User: The target is a CdiI immunity protein domain-containing protein from Polyangiaceae, possibly just one domain of it.

Target sequence: MVKTQLAAIRRLCADLGLPEGGPYTQDWAYELPEEFRSEAHFYRYVDAYQNAAYGDLERQVLVELTLDVVNDLMQRDGGTGEAAWSTLATVIRRHPGLHRDQVEYWASFDADLEDAFTLTPLVRELWNELYGA

Starting minibinder: SDDSPEAVIALLRLLRELARAVEGESEEVVEELKAIIQRAMELRNRVQKSGGEEARKEFFEEVAEQLEELQKDVKSQSVRDKILRIINAARR

This is the structural model for those sequences.
Amino acid sequence: MVKTQLAAIRRLCADLGLPEGGPYTQDWAYELPEEFRSEAHFYRYVDAYQNAAYGDLERQVLVELTLDVVNDLMQRDGGTGEAAWSTLATVIRRHPGLHRDQVEYWASFDADLEDAFTLTPLVRELWNELYGA
Amino acid sequence: SDDSPEAVIALLRLLRELARAVEGESEEVVEELKAIIQRAMELRNRVQKSGGEEARKEFFEEVAEQLEELQKDVKSQSVRDKILRIINAARR
């Protein structure tokens, strides 16, 4: 069966009870309503990542979602955000090659830190750990 | 410039961060930013639908222009600085 990122999103939405976004997958994580961006939901998504039935595409989508949610949590509550980030970094370390593109995106190396995301300083540290020489 | 679909979503994420930063401003500033974000999402939908370079340029130009108008009503220097950085990102 040929699998797509859209199919992975639809599967995760069905399994986790999340709303599907529009027809374009790049917006799905951004458009996820506030009620699904809580600390409790973040840990639900981390638990879902461990599901042996999920493949690379589901795991990539889950990391995209959890990066966006942790960035939001950091803005709301730094302590909650830092704990969530520590957990997410551990998840990413399990499959660094799989998540390289998402880590690079949030590291935002083409921007100065003051122009980048709240999460960017921590993501740059992880990038250097995983992909640096 | 970097007007790819990834750049569009990145700017929207920066606008969401700005929404948190303006919480200490007047209700008028908060409501103006909400309207800017709503309009930005409408323009993003056109970018997604058309995929054309013109729609992407319109997105970045209009967001930058609306943020310039918002900045006139903002009192906090740190918020004004954040707005300026987002404007510069949109025009890069």
């Amino acid at each position: 069966m040929v699998k797509t990122q859209l199919a992975a999103i639809r599967r995760l939405c069905a399994d986790l009870g999340l709303p599907e976004g529009g027809p374009y997958t790049q917006d799905w994580a951004y458009e996820l309503p506030e009620e699904f961006r809580s600390e409790a939901h973040f840990y639900r998504y981390v638990d879902a990542y461990q599901n042996a039935a999920y493949g690379d595409l589901e795991r990539q989508v889950l990391v995209e979602l959890t990066l966006d949610v942790v960035n939001d949590l950091m803005q709301r509550d730094g302590g909650t955000g830092e704990a969530a980030w520590s957990t997410l970094a551990t998840v990413i370390r399990r499959h660094p090659g799989l998540h390289r593109d998402q880590v690079e995106y949030w590291a935002s190396f083409d921007a100065d830190l003051e122009d980048a995301f709240t999460l960017t300083p921590l993501v740059r540290e992880l990038w250097n750990e995983l992909y640096g020489a | 410039s970097d007007d790819s679909p990834e750049a569009v979503i990145a700017l929207l994420r920066l606008l969401r961060e700005l929404a948190r930063a303006v919480e200490g401003e007047s209700e008028e500033v908060v409501e103006e930013l909400k309207a800017i974000i709503q309009r930005a999402m409408e323009l993003r939908n056109r970018v997604q639908k058309s995929g054309g370079e013109e729609a992407r340029k319109e997105f970045f130009e209009e967001v930058a222009e609306q943020l310039e108008e918002l900045q006139k009503d903002v009192k906090s220097q740190s918020v004004r600085d954040k707005i300026l950085r987002i404007i510069n990102a949109a025009r890069r």

Where does the binder sit?

Advisor: Its first two helices cover a site combining the target's aromatic Y24, Y30, Y105, W106 and F117 with acidic D27, E31 and D68. The structures and binding outcomes here all come from computational prediction, not measurement. Every edit is to the binder, and each design is compared with the baseline, the best so far.

User: Is binding better after P5A, I9L and Q48D, or not?

Advisor: Not; it is predicted to be worse. Loop position 5 still grazes target Q26, while position 9, in helix 1, moves from target D27 to Y30. In helix 2, D48 loses glutamine's hydrogen bond to target D27, and an acid plausibly suits that neighbor poorly. The starting design remains the baseline.

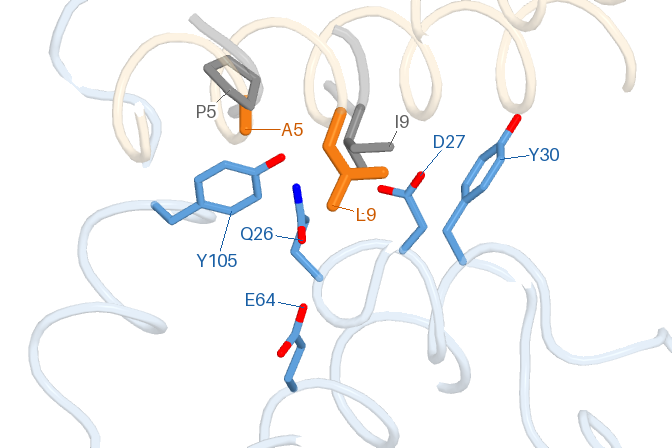
I9L and P5A near target Q26, D27 and Y30, with old side chains gray, new ones orange and target residues blue. Dashes in these pictures mark polar contacts in a single prediction; the description keeps to bonds found in a majority of the models.

User: With I9L, R20F and Q48Y, would you call the result a stronger or weaker binder?

Advisor: Far stronger, by prediction. In helix 1, F20 replaces an arginine that sat near the target's like-charged R76, and lies against D72, Q75 and R76. Y48 keeps the hydrogen bond to target D27 while covering Y24 and Q26, and L9 again meets Y30. Less repulsion and broader packing probably help, though no edit is isolated. This becomes the baseline.

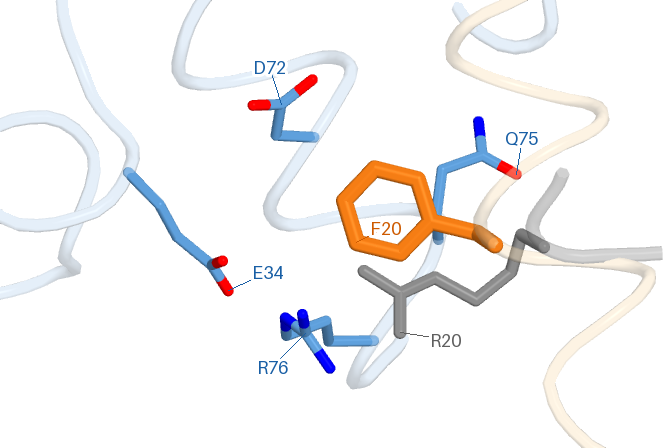
R20F beside target D72, Q75 and R76.

User: Tell me if P5R, F20Y and R85K compromise binding.

Advisor: Yes, predicted binding is severely compromised, and the binder shifts. Y20 loses target R76, K85 in helix 4 trades target E114 for D115, and R5 only skims the surface. The added hydroxyl may fit poorly, but the shift obscures the cause. The baseline stays.

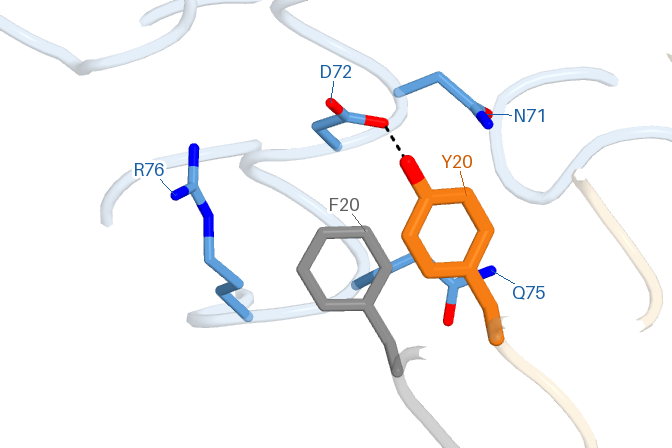
F20Y with target D72, Q75 and R76.

User: Claim: the E17D, F20Y, Y48L variant is a better binder than the baseline. Agree or disagree?

Advisor: Disagree; it is predicted to bind far worse, in a shifted position. In helix 1, E17 hydrogen-bonds to target N71 and T118, which the shorter aspartate may be unable to reach. Y20 moves to the backbone of target G22, and L48 loses the contacts with Y24, Q26 and D27. None is kept.

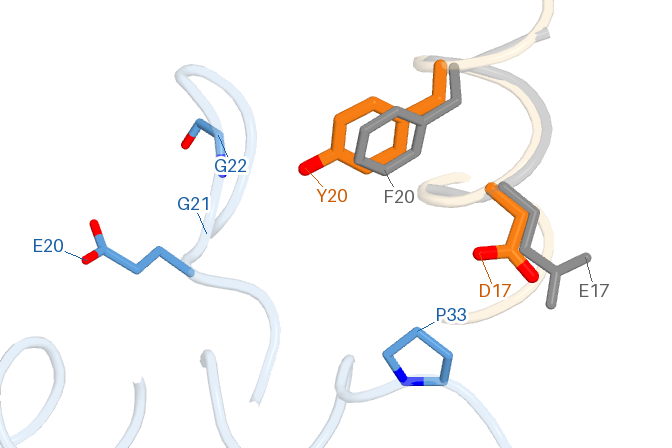
E17D and F20Y near target G22 and P33, with the old binder laid onto the new pose.

User: Do L9Q, A10Y and R13S make the binder stick better to the target?

Advisor: No, predicted binding is much worse, with no reliable placement. In the baseline, helix 1's R13 lies among target Y30, Y105, W106 and F117 and forms salt bridges with E64 and D68. Serine offers neither that reach nor that charge. Polar Q9 against target Y30, or bulky Y10 against F117, could also contribute.

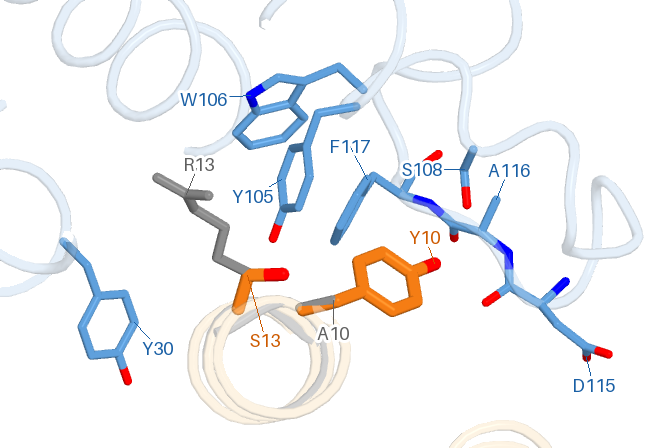
R13S and A10Y near target Y30, Y105, W106 and F117, with the variant laid onto the baseline pose.

User: How do F20L, N45M and R85K alter the way the binder recognizes the target?

Advisor: Predicted recognition worsens sharply, leaving no trustworthy arrangement to inspect. The edits remove F20's ring and alter N45, which rests on target Y24 from helix 2, and R85, which rests on E114. Leucine may cover too little surface, but that is an inference.

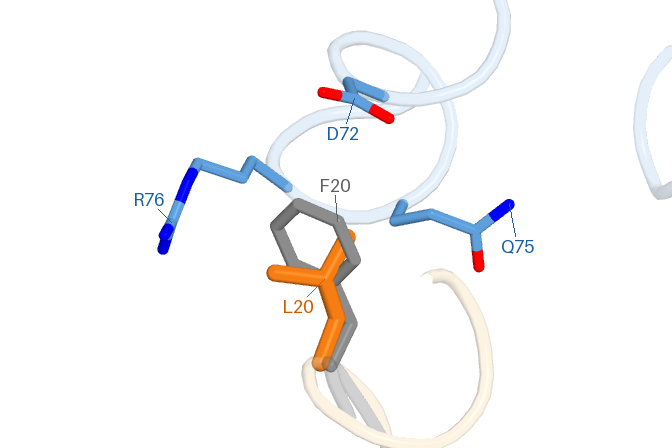
F20L near target D72, Q75 and R76, with the variant laid onto the baseline pose.

User: Is binding better after A10E, F20R and R44M, or not?

Advisor: Not; the prediction is far worse, and the binder finds no dependable position. Methionine cannot make the salt bridges that helix 2's R44 forms with target D27 and E31. R20 presumably restores the repulsion with target R76, and E10 brings an acid to aromatic F117.

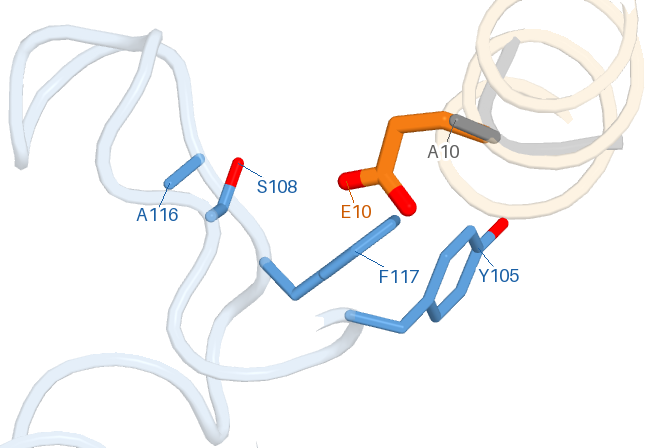
A10E near target Y105 and F117, with the variant laid onto the baseline pose.

User: Would S1R, F20E and R92D give a stronger or weaker binder?

Advisor: Much weaker, as modelled, with no clear docking position. The terminal residues S1 and R92 contribute little contact in the baseline, so suspicion falls on position 20. Glutamate might pair with target R76, but it sacrifices the ring and would sit near acidic D72.

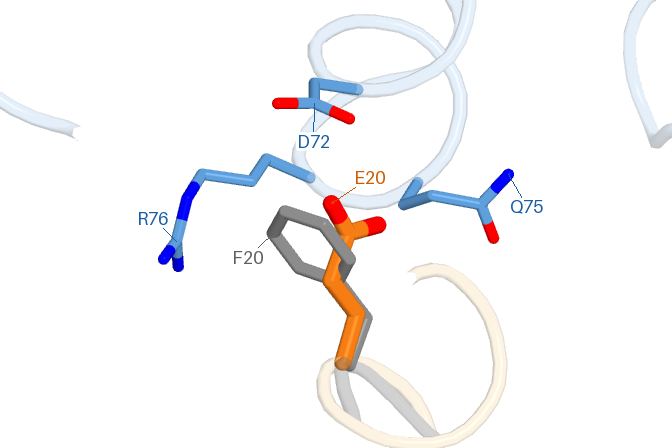
F20E near target D72, Q75 and R76, with the variant laid onto the baseline pose.

User: Tell me if A10L, F20L and M41Q compromise binding.

Advisor: Yes, heavily, according to the prediction. L20 keeps only target Q75, letting go of D72 and R76. In helix 2, Q41 loses methionine's contact with target E31. L10 rests against target Y105 and F117 but lacks alanine's backbone hydrogen bond to Y105. Thinner packing at 20 and 41 is a plausible cause. The baseline is unchanged.

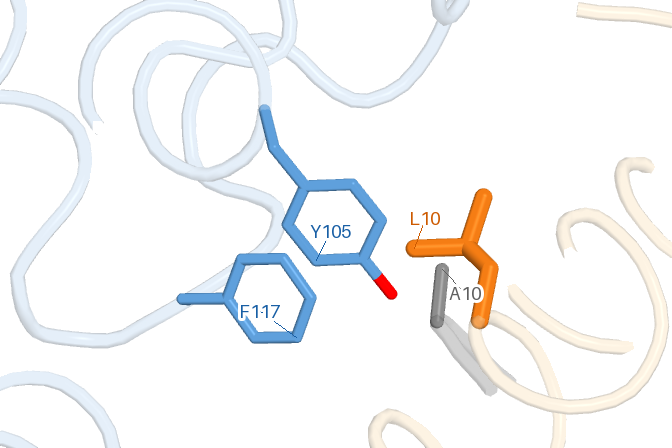
A10L beside target Y105 and F117.

User: Claim: the D2N, A10R, K49A variant is a better binder than the baseline. Agree or disagree?

Advisor: Agree, it is predicted to bind better. R10 keeps contact with target F117, although positions 6 and 10 lose their backbone hydrogen bonds to Y105. Loop residue 2 still has no stable contact, and position 49 in helix 2 still just brushes target Y24. Elsewhere, R16 gains a salt bridge to target D72 and L9 gains contact with D27. Extra positive charge in helix 1 may suit this acidic site, but the contacts don't single out an edit. This is the new baseline.

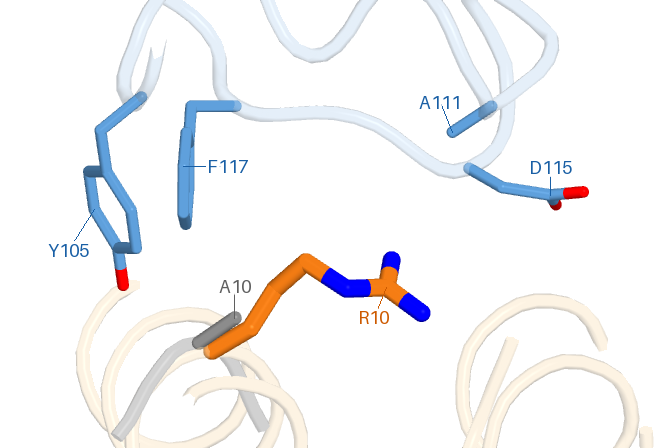
A10R near target Y105, D115 and F117.

User: Do R13G, R85G and R92E make the binder stick better?

Advisor: No, expected binding falls steeply, and no convincing complex forms. G13 gives up the aromatic contacts and the salt bridge to target D68, while G85 removes the side chain that hydrogen-bonds to target E114's backbone. Glycines can also destabilize helices. R92 has no stable contact to lose.

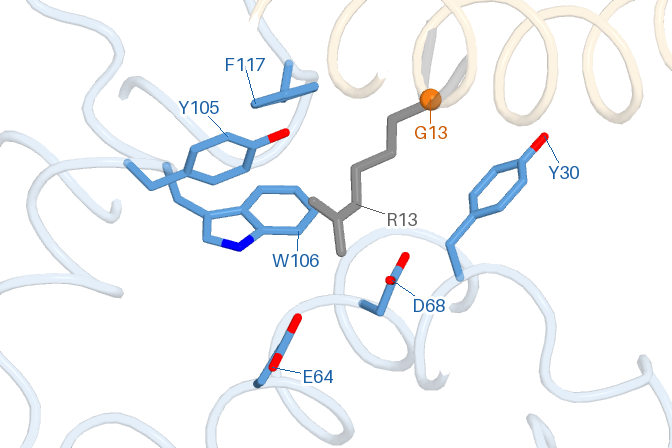
R13G near target Y30, D68, Y105 and W106, with the variant laid onto the baseline pose.

User: How do R16P, E17L and R85W alter recognition?

Advisor: It is predicted to worsen greatly, with the binder's placement uncertain. Proline removes R16's salt bridges to target E34 and D72 and probably distorts helix 1. Leucine cannot make E17's side-chain hydrogen bonds to target N71 and T118, and tryptophan may fit badly against E114.

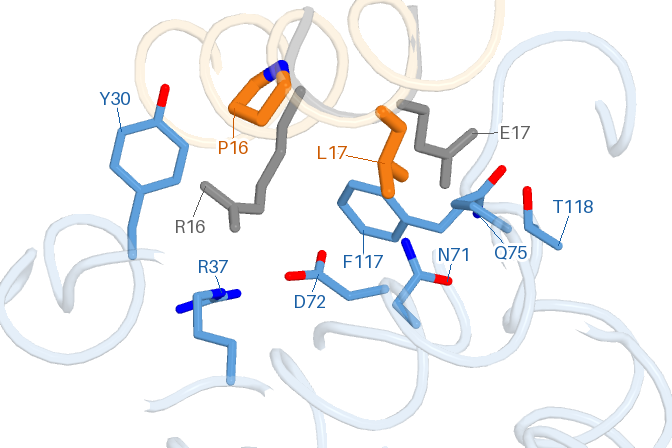
E17L and R16P near target N71, D72 and T118, with the variant laid onto the baseline pose.

User: Is binding better after L12Y, R13H and Y48F, or not?

Advisor: Not; it is modelled as worse. H13 still touches target Y105, W106 and F117, but loses Y30, and a hydrogen bond replaces the D68 salt bridge. F48, lacking the hydroxyl, retains only target Y24. In helix 1, Y12 keeps target Y30 and adds D27, while L9 loses both. Weaker polar anchoring may explain the decline. The baseline holds.

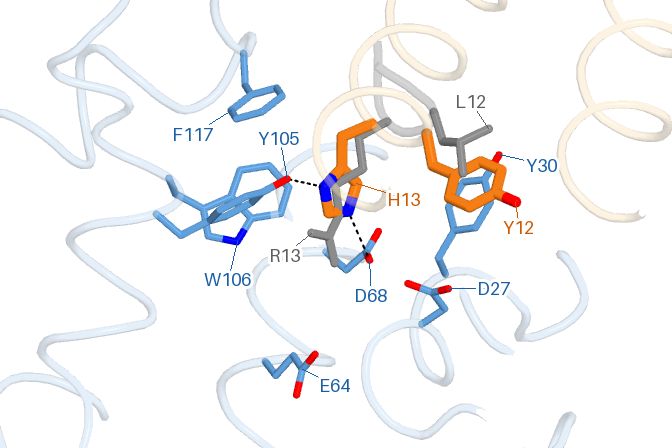
R13H and L12Y among target D27, Y30, D68 and Y105.

User: With R13F, L14V and Y48F, is the binder stronger or weaker?

Advisor: Far weaker in the prediction, and it docks differently. F13 lands on target V46, T87, T90 and V91. V14 loses leucine's contact with target F117, and F48 has no stable partner. An aromatic ring apparently doesn't replace arginine's combination of packing and charge, though the other edits may share the blame.

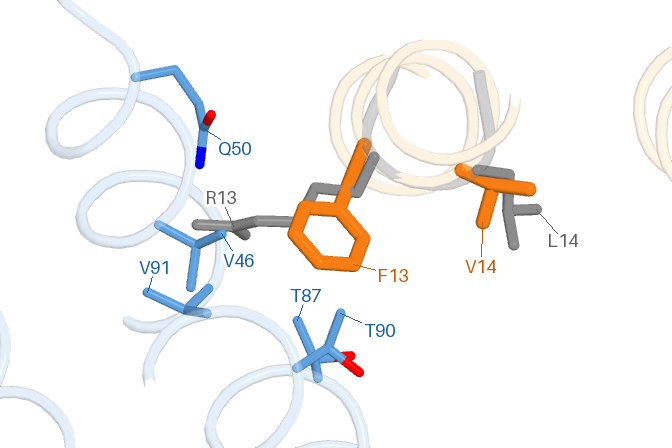
R13F and L14V with target V46, T87, T90 and V91, with the old binder laid onto the new pose.

User: Tell me if R16A, N45D and R92K compromise binding.

Advisor: Yes, the predicted loss is large. A16 only grazes target Y30, forfeiting the salt bridges to E34 and D72, and D45 nearly loses Y24. K92 gains a salt bridge to target D115, which evidently doesn't compensate. R16 thus seems useful despite the target's positive R37 nearby.

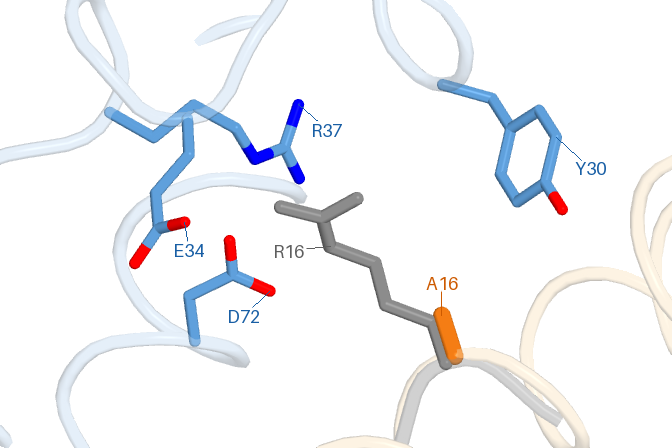
R16A near target Y30, E34, R37 and D72.

User: Claim: the L12D, R44E, N45A variant is a better binder than the baseline. Agree or disagree?

Advisor: Disagree; computed binding is far worse. E44 replaces the salt bridges to target D27 and E31 with a negative charge close to D27, the likeliest problem. D12 still touches target Y30 and adds a backbone hydrogen bond, while A45 hardly reaches Y24.

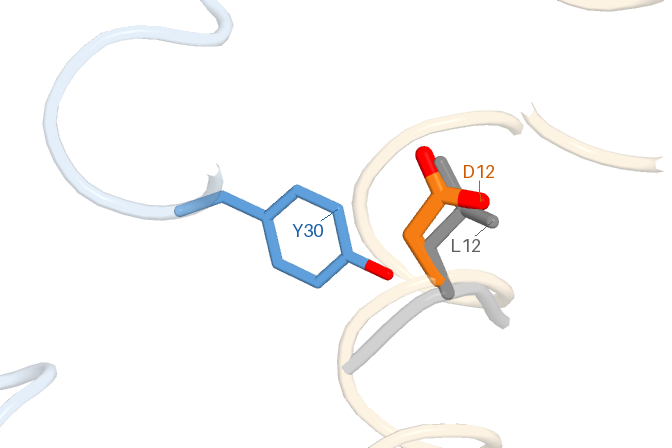
L12D beside target Y30.

User: Which design comes out best overall?

Advisor: The one carrying I9L, R20F and Q48Y plus D2N, A10R and K49A. It is predicted to bind far better than the start, with a confidently modelled interface.

Its sequence: SNDSPEAVLRLLRLLRELAFAVEGESEEVVEELKAIIQRAMELRNRVYASGGEEARKEFFEEVAEQLEELQKDVKSQSVRDKILRIINAARR

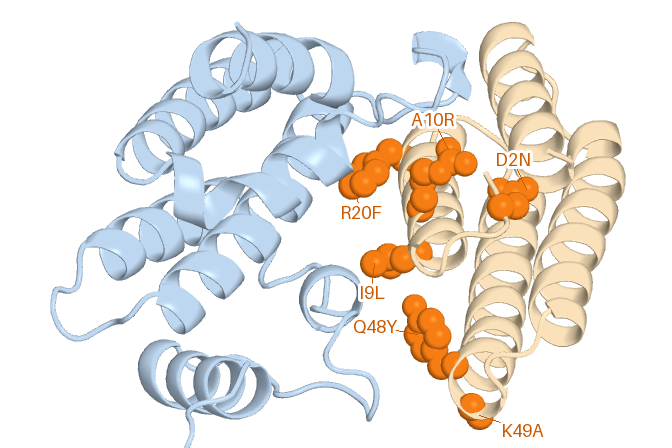
The whole final complex, with the target pale blue, the binder pale orange and side chains that differ from the start as orange spheres.

User: What does this target want from a binder?

Advisor: Since edits come in groups, individual roles are inferred. In helix 1, the predictions favor arginine at 13, lying among the target's aromatics and pairing with D68, and at 16, pairing with E34 and D72. They favor glutamate at 17 for target N71 and T118, and phenylalanine at 20 across D72, Q75 and R76. Leucines at 9 and 12 cover target Y30, while L14 and R10 meet F117.

In helix 2, they favor arginine at 44 for target D27 and E31, and tyrosine at 48 for both packing and the D27 hydrogen bond, supported by M41 and N45. In helix 4, R85 holds target E114.

They disfavor acids facing target D27, shortened or neutral replacements for the anchoring arginines, tyrosine, leucine or charged residues at 20, and glycine or proline in the contact helices.